Student: How does a nanobody grip a site made of loops, where acidic side chains, histidines and exposed backbone lie right beside aromatic rings? The target is a cupin domain-containing protein from Alphaproteobacteria.

Target sequence: MSKVNLAQKLALFDSHWDPKVIADYNGNDIMVVKFVGEFPFHKHEETDDFFLILEGEVILDQEGGHSITLGVGELCVIPRGIVHRPRAEHEAKVLLIEPHGIANSGDGNENMAAPKDWI

Starting nanobody: QVQLQESGGGLVQAGGSLRLSCAVSGSDFRIIFTGWYRQAPGKQREFVASIWSFGVRDYRDSVKGRFTISRDNAKNTVYLQMNSLKPEDTAVYYCNAFVLLLGVSGTPQFYWGQGTQVTVSS

Here is the predicted structure of the unmutated complex.
């Protein structure tokens, strides 16, 4: 078993919108990421989105004008099928939890096509 | 830098079809995500469809079964095949790409096209 220090992991990178895997838990990637600006509106048909705010403030917009503001220590689970976007006026530090995808032979990469960045 | 150019819009009667293209050009890049969005007069821009680099595709509920997003990696072009068009599909359609520039910082960036008009007459 290994301890993970979130602040130390977050200090290893400066990139934004670039999740870094820090642990594997029951078939899920636990990741940290830095947000600033706006991600485009999108949805996930088969997985929920999980956001936990470690530093700063994140606004989660749902298409149609509804928004939730998250500060440090607050989290949100966005159900699958909801068109949404995260945004942050100033750099925010966020923990994400995302299930490992099950490989499918569609027209893109399977879950084995590109390894996620472990730090 | 990366540039996006939409094409394929036009006037079509209800029930007809159009194919939109989004050509992505520039040097040394990798596309992580491409999406199609639309904006009708007096309305906010709304999500239509997307394709991730791993091939996962997602659609706005109102276009499922009528629209198909696809990609030609050799041409760095993403397509939106729009079938069974309805007057409510009338809008300017924009593509967006989330792109990683190779050989620079590891920060992905967003790029928008200028839009292409789709008009569906009844």
């Amino acid at each position: 078993m290994s301890k993970v220090n979130l602040a130390q992991k977050l200090a290893l990178f400066d990139s934004h919108w670039d999740p870094k895997v820090i642990a594997d838990y029951n078939g899920n990637d636990i990741m940290v990421v830095k947000f600033v600006g706006e991600f485009p509106f999108h949805k996930h048909e088969e997985t929920d989105d999980f956001f936990l705010i470690l530093e700063g403030e994140v606004i989660l917009d749902q298409e149609g004008g509804h928004s939730i503001t998250l500060g440090v220590g607050e989290l949100c689970v966005i159900p699958r099928g909801i068109v949404h976007r995260p945004r942050a006026e100033h750099e925010a530090k966020v923990l994400l939890i995302e299930p490992h995808g099950i490989a499918n032979s569609g027209d893109g990469n399977e879950n084995m096509a590109a390894p996620k960045d472990w730090i | 830098q990366v540039q996006l150019q939409e094409s394929g819009g036009g006037l079509v009667q209800a029930g007809g079809s159009l194919r939109l293209s989004c050509a992505v050009s520039g040097s040394d890049f990798r596309i992580i995500f491409t999406g199609w969005y639309r904006q009708a007069p007096g309305k906010q821009r709304e999500f239509v469809a997307s394709i991730w680099s791993f091939g996962v595709r997602d659609y706005r509920d109102s276009v499922k079964g009528r629209f198909t997003i696809s990609r030609d990696n050799a041409k760095n072009t993403v397509y939106l095949q729009m079938n069974s068009l309805k007057p409510e599909d009338t809008a300017v359609y924009y593509c967006n790409a989330f792109v990683l520039l190779l050989g620079v910082s590891g920060t992905p960036q967003f790029y928008w096209g200028q839009g292409t008009q789709v008009t569906v007459s009844s």

Tutor: It has to cover the greasy parts while giving any buried polar group a partner. All structures and binding changes here are computed, and none is confirmed by measurement. Residues are numbered sequentially along each chain, not by an antibody scheme.

Student: In CDR2, the binder's R57 forms a salt bridge with the target's D107. Where does the R57K mutant stand relative to the starting design in predicted binding?

Tutor: Level with it, so the start remains the running best. Lysine keeps the positive charge but only grazes D107, which suggests that the exact geometry of this pair matters little.

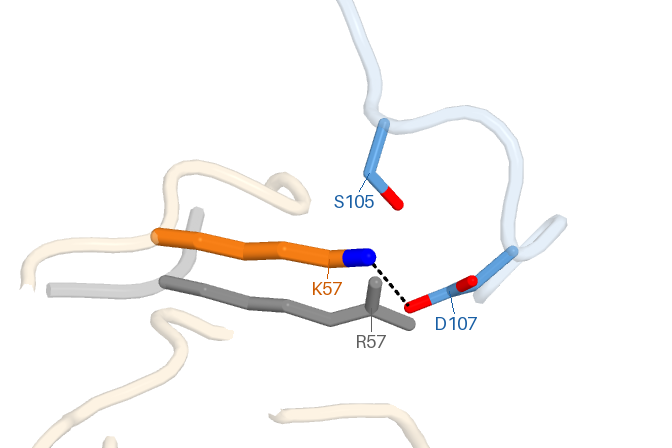
R57K near the target's S105 and D107, with the old side chain in gray, the new one in orange and target residues in blue. The close-ups each come from a single predicted structure, whose polar contacts are dashed; only those that persist from model to model count as bonds in the text.

Student: R57Q removes the charge facing the target's D107 altogether. Does that sacrifice binding strength?

Tutor: No, strength is predicted to be preserved, and R57 stays. Glutamine makes no lasting contact with the target, so the salt bridge seems dispensable. An exposed ion pair often gains little over leaving both charges in water.

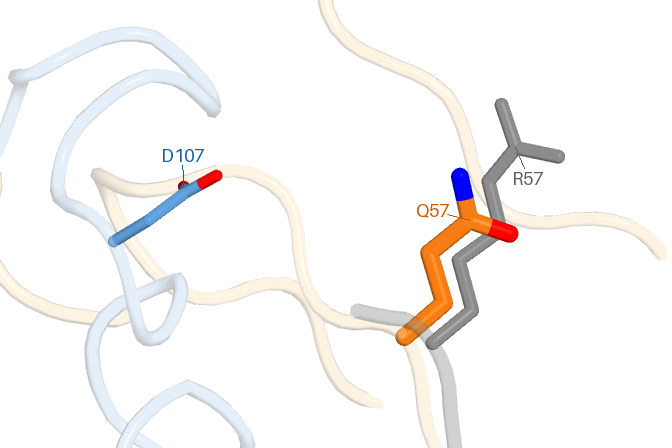
R57Q and the target's D107.

Student: The binder's L100, in CDR3, has no stable contact with the target. Can L100R out-bind the running best?

Tutor: Yes, it is predicted to, and it becomes the running best. Arginine hydrogen-bonds to the backbone of the target's H16 and lies against D18. Its length and donor groups probably let it engage a polar loop that leucine could not, and the nearby acid should welcome its charge.

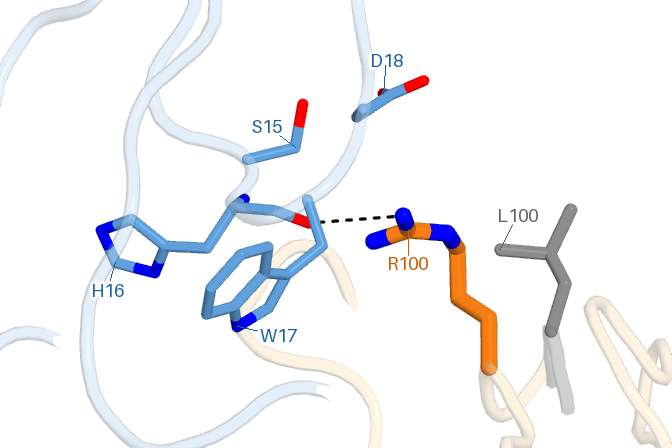
L100R with the target's S15, H16, W17 and D18.

Student: One mutant combines F33V and G106K. The binder's F33, in CDR1, rests on the target's P40 and H42, while its G106, in CDR3, just brushes the target's H16. How does this compare with the running best?

Tutor: It falls behind in the prediction, and both substitutions are dropped. V33 only skims the target's F39 and P40. K106 contacts the target's D14 and H16, with a backbone-to-backbone hydrogen bond to H16, and the binder's D58 and Y59 add contacts with the target's E45. Losing the large ring may outweigh these gains, but the two substitutions cannot be judged separately.

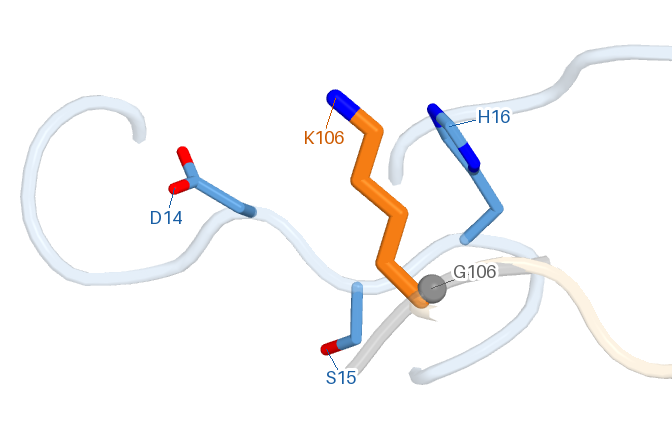
G106K with the target's D14, S15 and H16.

Student: Now take F54N with G106E. The binder's F54, in CDR2, lies on the target's A114, and G106 again hardly reaches the target's H16. Does this pair cost binding strength?

Tutor: No, predicted strength improves, and both substitutions join the running best. N54 lightly touches the target's A113. E106 sits against the target's D14 and S15 and pairs its backbone with that of H16. Lysine made that bond too, so it evidently does not require a particular charge. Replacing glycine may steady CDR3, or asparagine may suit its loop-lined surroundings better than a ring, but neither substitution can claim the gain alone.

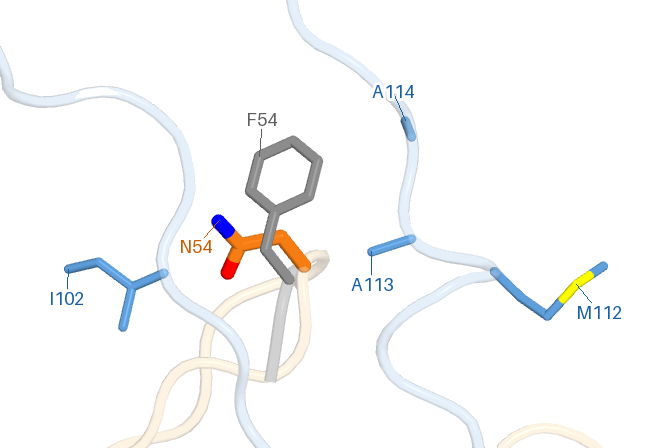
F54N with the target's I102, M112, A113 and A114.

Student: The binder's D58, in CDR2, lies against the target's K43 and hydrogen-bonds to the backbone of E45, though it is close to E45's own negative charge. Can D58F bind more tightly than the running best?

Tutor: No, it is predicted to fall far short, and D58 stays. The mutant has no reliable docked position, so there are no new contacts to read. Phenylalanine removes the like-charge pairing, but it also gives up the hydrogen bond and puts a bulky ring among charged groups, probably a much greater cost.

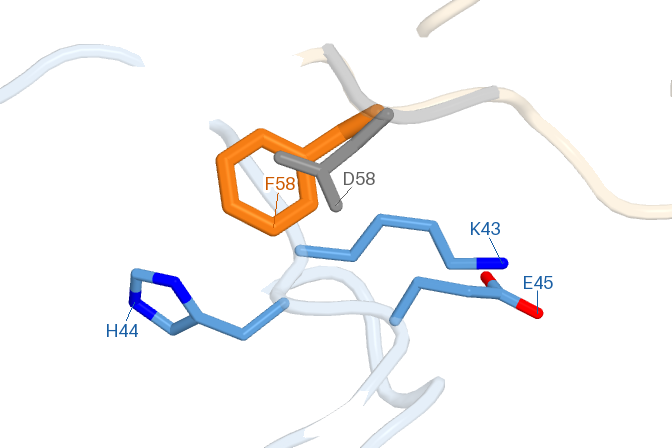
D58F, laid onto the earlier design's pose, with the target's K43, H44 and E45.

Student: The binder's R100 hydrogen-bonds to the backbone of the target's H16. Where does R100T stand against the running best?

Tutor: Behind it in modelled binding, so arginine is kept. Threonine holds no steady contact with the target. It can donate a hydrogen bond, but is presumably too short to deliver one here.

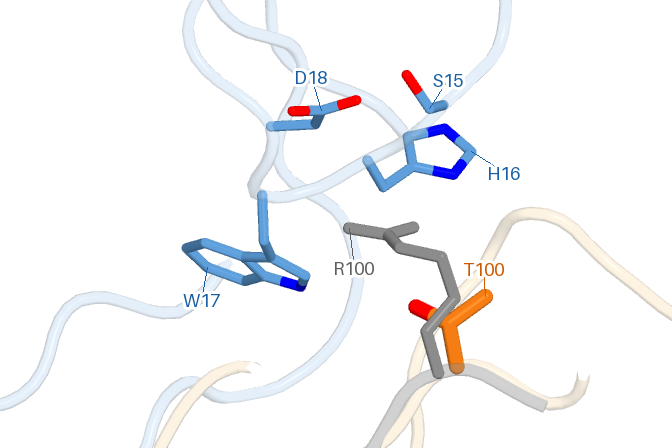
R100T with the target's S15, H16, W17 and D18.

Student: At the base of CDR3, the binder's N96 makes only glancing contact with the target's P40. Does N96Y give up any binding strength?

Tutor: Yes, a great deal in the prediction, and it is discarded. Tyrosine does settle against P40, and the binder's V56 picks up the target's I102, so the contacts do not explain the loss. The ring may be too large for this spot. More contact need not mean a better fit.

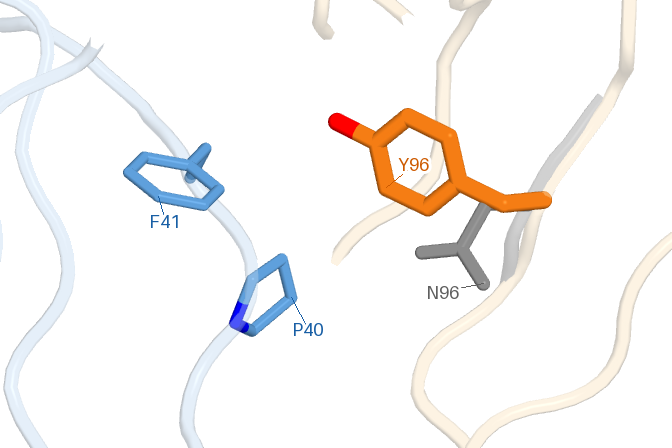
N96Y with the target's P40 and F41.

Student: The binder's F110, in CDR3, covers the target's E38, F39 and P40. Can F110Y outdo the running best?

Tutor: No, the prediction is a tie, and F110 stays. Tyrosine keeps only the contact with E38. Losing the other two at no apparent cost hints that ring packing at this position contributes little.

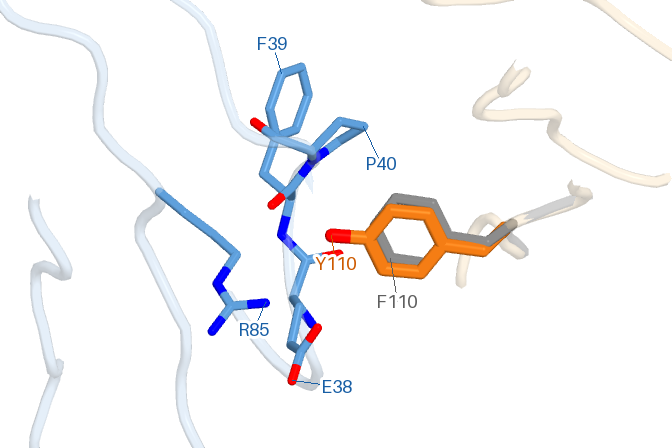
F110Y with the target's E38, F39, P40 and R85.

Student: In the running best, the binder's R57 now just grazes the target's N104 and S105. Where does R57M place?

Tutor: Level in predicted binding, so it is not adopted. Methionine barely reaches S105. Charged, neutral polar and nonpolar side chains all fare alike here, as expected of a position on the fringe of the interface.

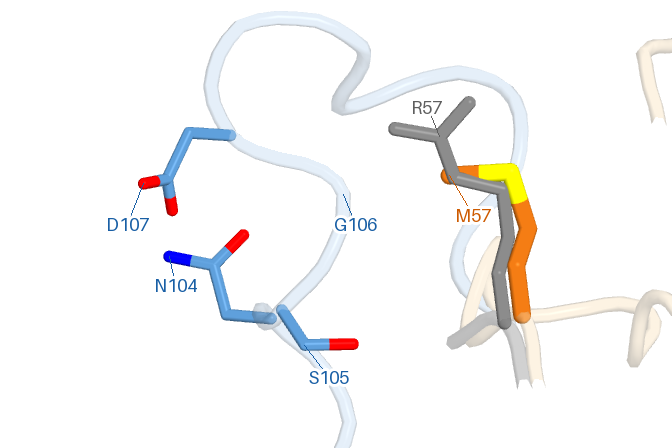
R57M with the target's N104, S105, G106 and D107.

Student: R100N puts an amide in place of the binder's arginine, which bonds to the backbone of the target's H16. Is binding strength sacrificed?

Tutor: Yes, the computed loss is large, and R100 remains. Like leucine and threonine, asparagine finds no lasting contact. All three are shorter than arginine and uncharged, so reach, charge or both seem to matter. The contacts do not show why asparagine suffers more than threonine.

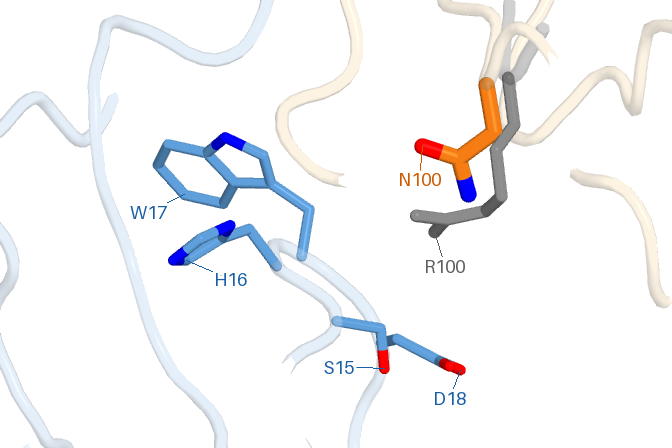
R100N with the target's S15, H16, W17 and D18.

Student: The binder's G55, in CDR2, makes no consistent contact with the target. Can G55V beat the running best?

Tutor: No, it is predicted to bind far more weakly, and glycine stays. Valine does gain a contact with the target's M112, so the cause may lie within the binder. Glycine permits turn shapes that a branched residue resists, and valine could distort CDR2.

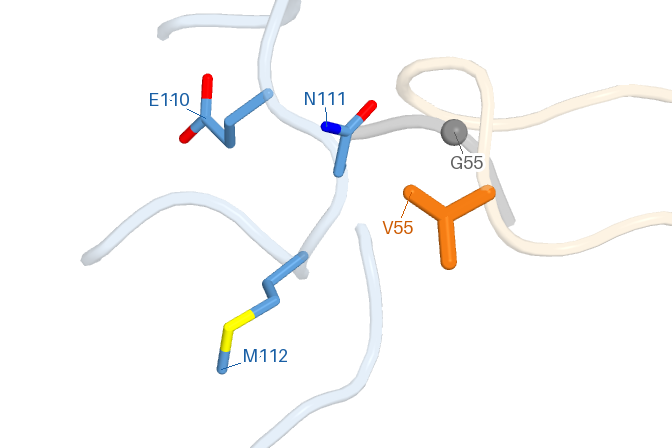
G55V with the target's E110, N111 and M112.

Student: Consider N54R together with F98G. The binder's N54 lightly touches the target's A113, and its F98, in CDR3, sits against the target's W17, F39 and P40. Where does this mutant rank?

Tutor: Behind the running best in the prediction, so neither substitution is kept. R54 reaches the target's M112 and K116, while G98 loses hold of the target and the binder's F110 loses the target's E38. Uncovering that hydrophobic patch is a likely cause, though placing arginine beside a lysine could also hurt.

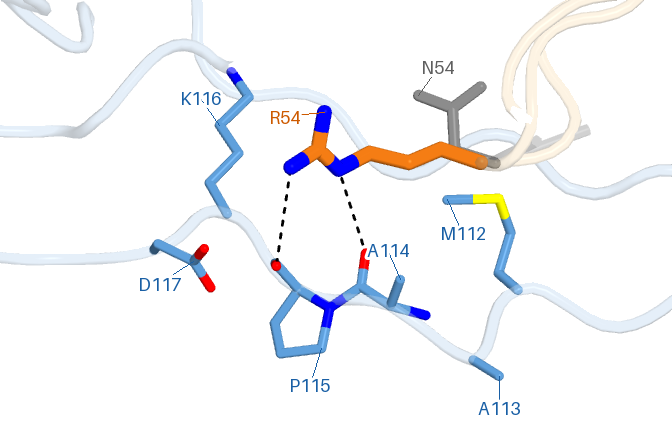
N54R with the target's M112, A113, A114, P115, K116 and D117.

Student: F110D swaps the binder's ring on the target's E38, F39 and P40 for a small acid. Does it sacrifice strength?

Tutor: No, strength is predicted to improve, and this mutant becomes the running best. D110 scarcely touches E38 and P40, and the new contacts appear in CDR1. The binder's F29 rests on the target's N111 and hydrogen-bonds to it through its own backbone, while the binder's R30 bonds to the backbone of the target's E110. Perhaps shedding a ring that both phenylalanine and tyrosine carry lets the nanobody settle differently. The local contacts alone do not explain the gain.

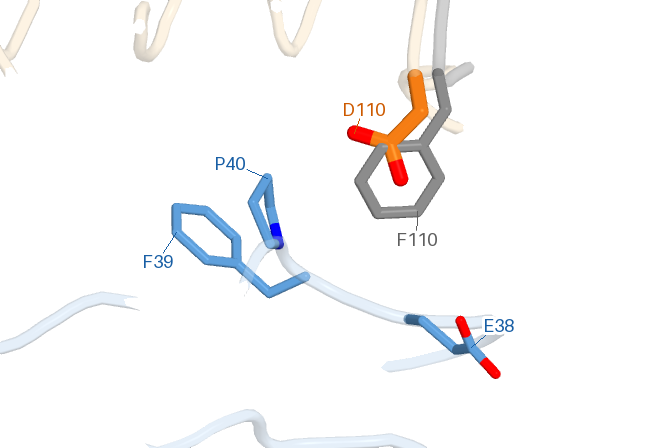
F110D with the target's E38, F39 and P40.

Student: The binder's P108, in CDR3, nestles against the target's H16 and W17. Can P108Y out-bind the running best?

Tutor: No, it falls short in the prediction, and proline stays. Tyrosine touches the same two residues, but the binder shifts on the target. Its N96 gains packing on the target's P40, while the F29 and R30 contacts just described disappear. Proline's compact, rigid ring probably helps hold the arrangement that allows them.

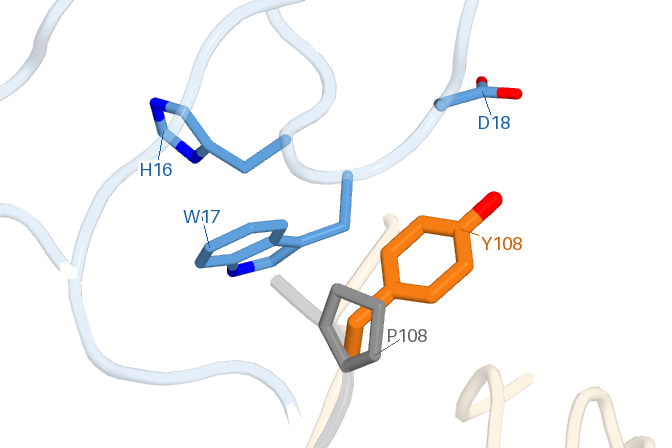
P108Y with the target's H16, W17 and D18.

Student: Which design is best overall?

Tutor: The one carrying F54N, L100R, G106E and F110D. It is predicted to bind far better than the start, and its interface is modelled with confidence.

Final sequence: QVQLQESGGGLVQAGGSLRLSCAVSGSDFRIIFTGWYRQAPGKQREFVASIWSNGVRDYRDSVKGRFTISRDNAKNTVYLQMNSLKPEDTAVYYCNAFVRLLGVSETPQDYWGQGTQVTVSS

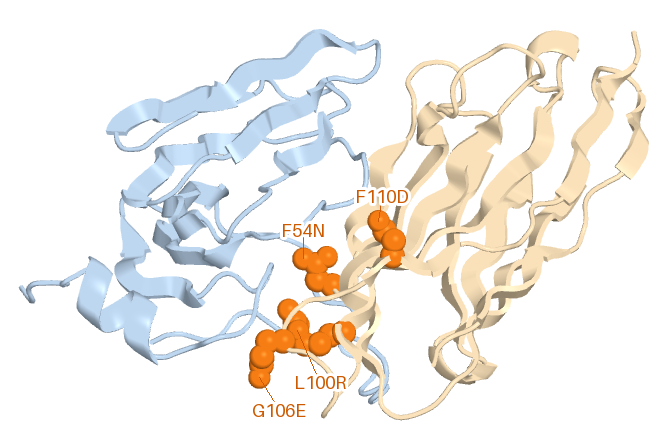
The whole final complex, with the target in pale blue, the binder in pale orange and side chains that differ from the start as orange spheres.

Student: What does this target want from a binder?

Tutor: The predictions favor an aromatic core bordered by hydrogen bonds to loop backbone. The binder's F33, Y37, F47, W52 and F98 cover the target's stretch from F39 to H44, with F98 also reaching W17, though none is tested alone. Along the target's D14 to W17 loop, the favored residues are a long, positive donor at binder position 100 and proline at 108, with E106 pairing backbones. The binder's D58 offers a small acceptor to the backbone of the target's E45, and framework residues R60, D61 and K64 form salt bridges with the target's E63, K43 and E45, respectively.

In the final model, the binder's F29, R30 and I31 bond to the target's E110 to A113 segment, and its N54 pairs backbones with the target's N104 and S105. Binder position 110 does better with aspartate than with either ring tried, while 57 tolerates varied chemistry. The predictions argue against large rings at 58, 96 and 108, valine in place of G55, and short neutral residues at 100, and they counsel caution about shrinking F33 or F98.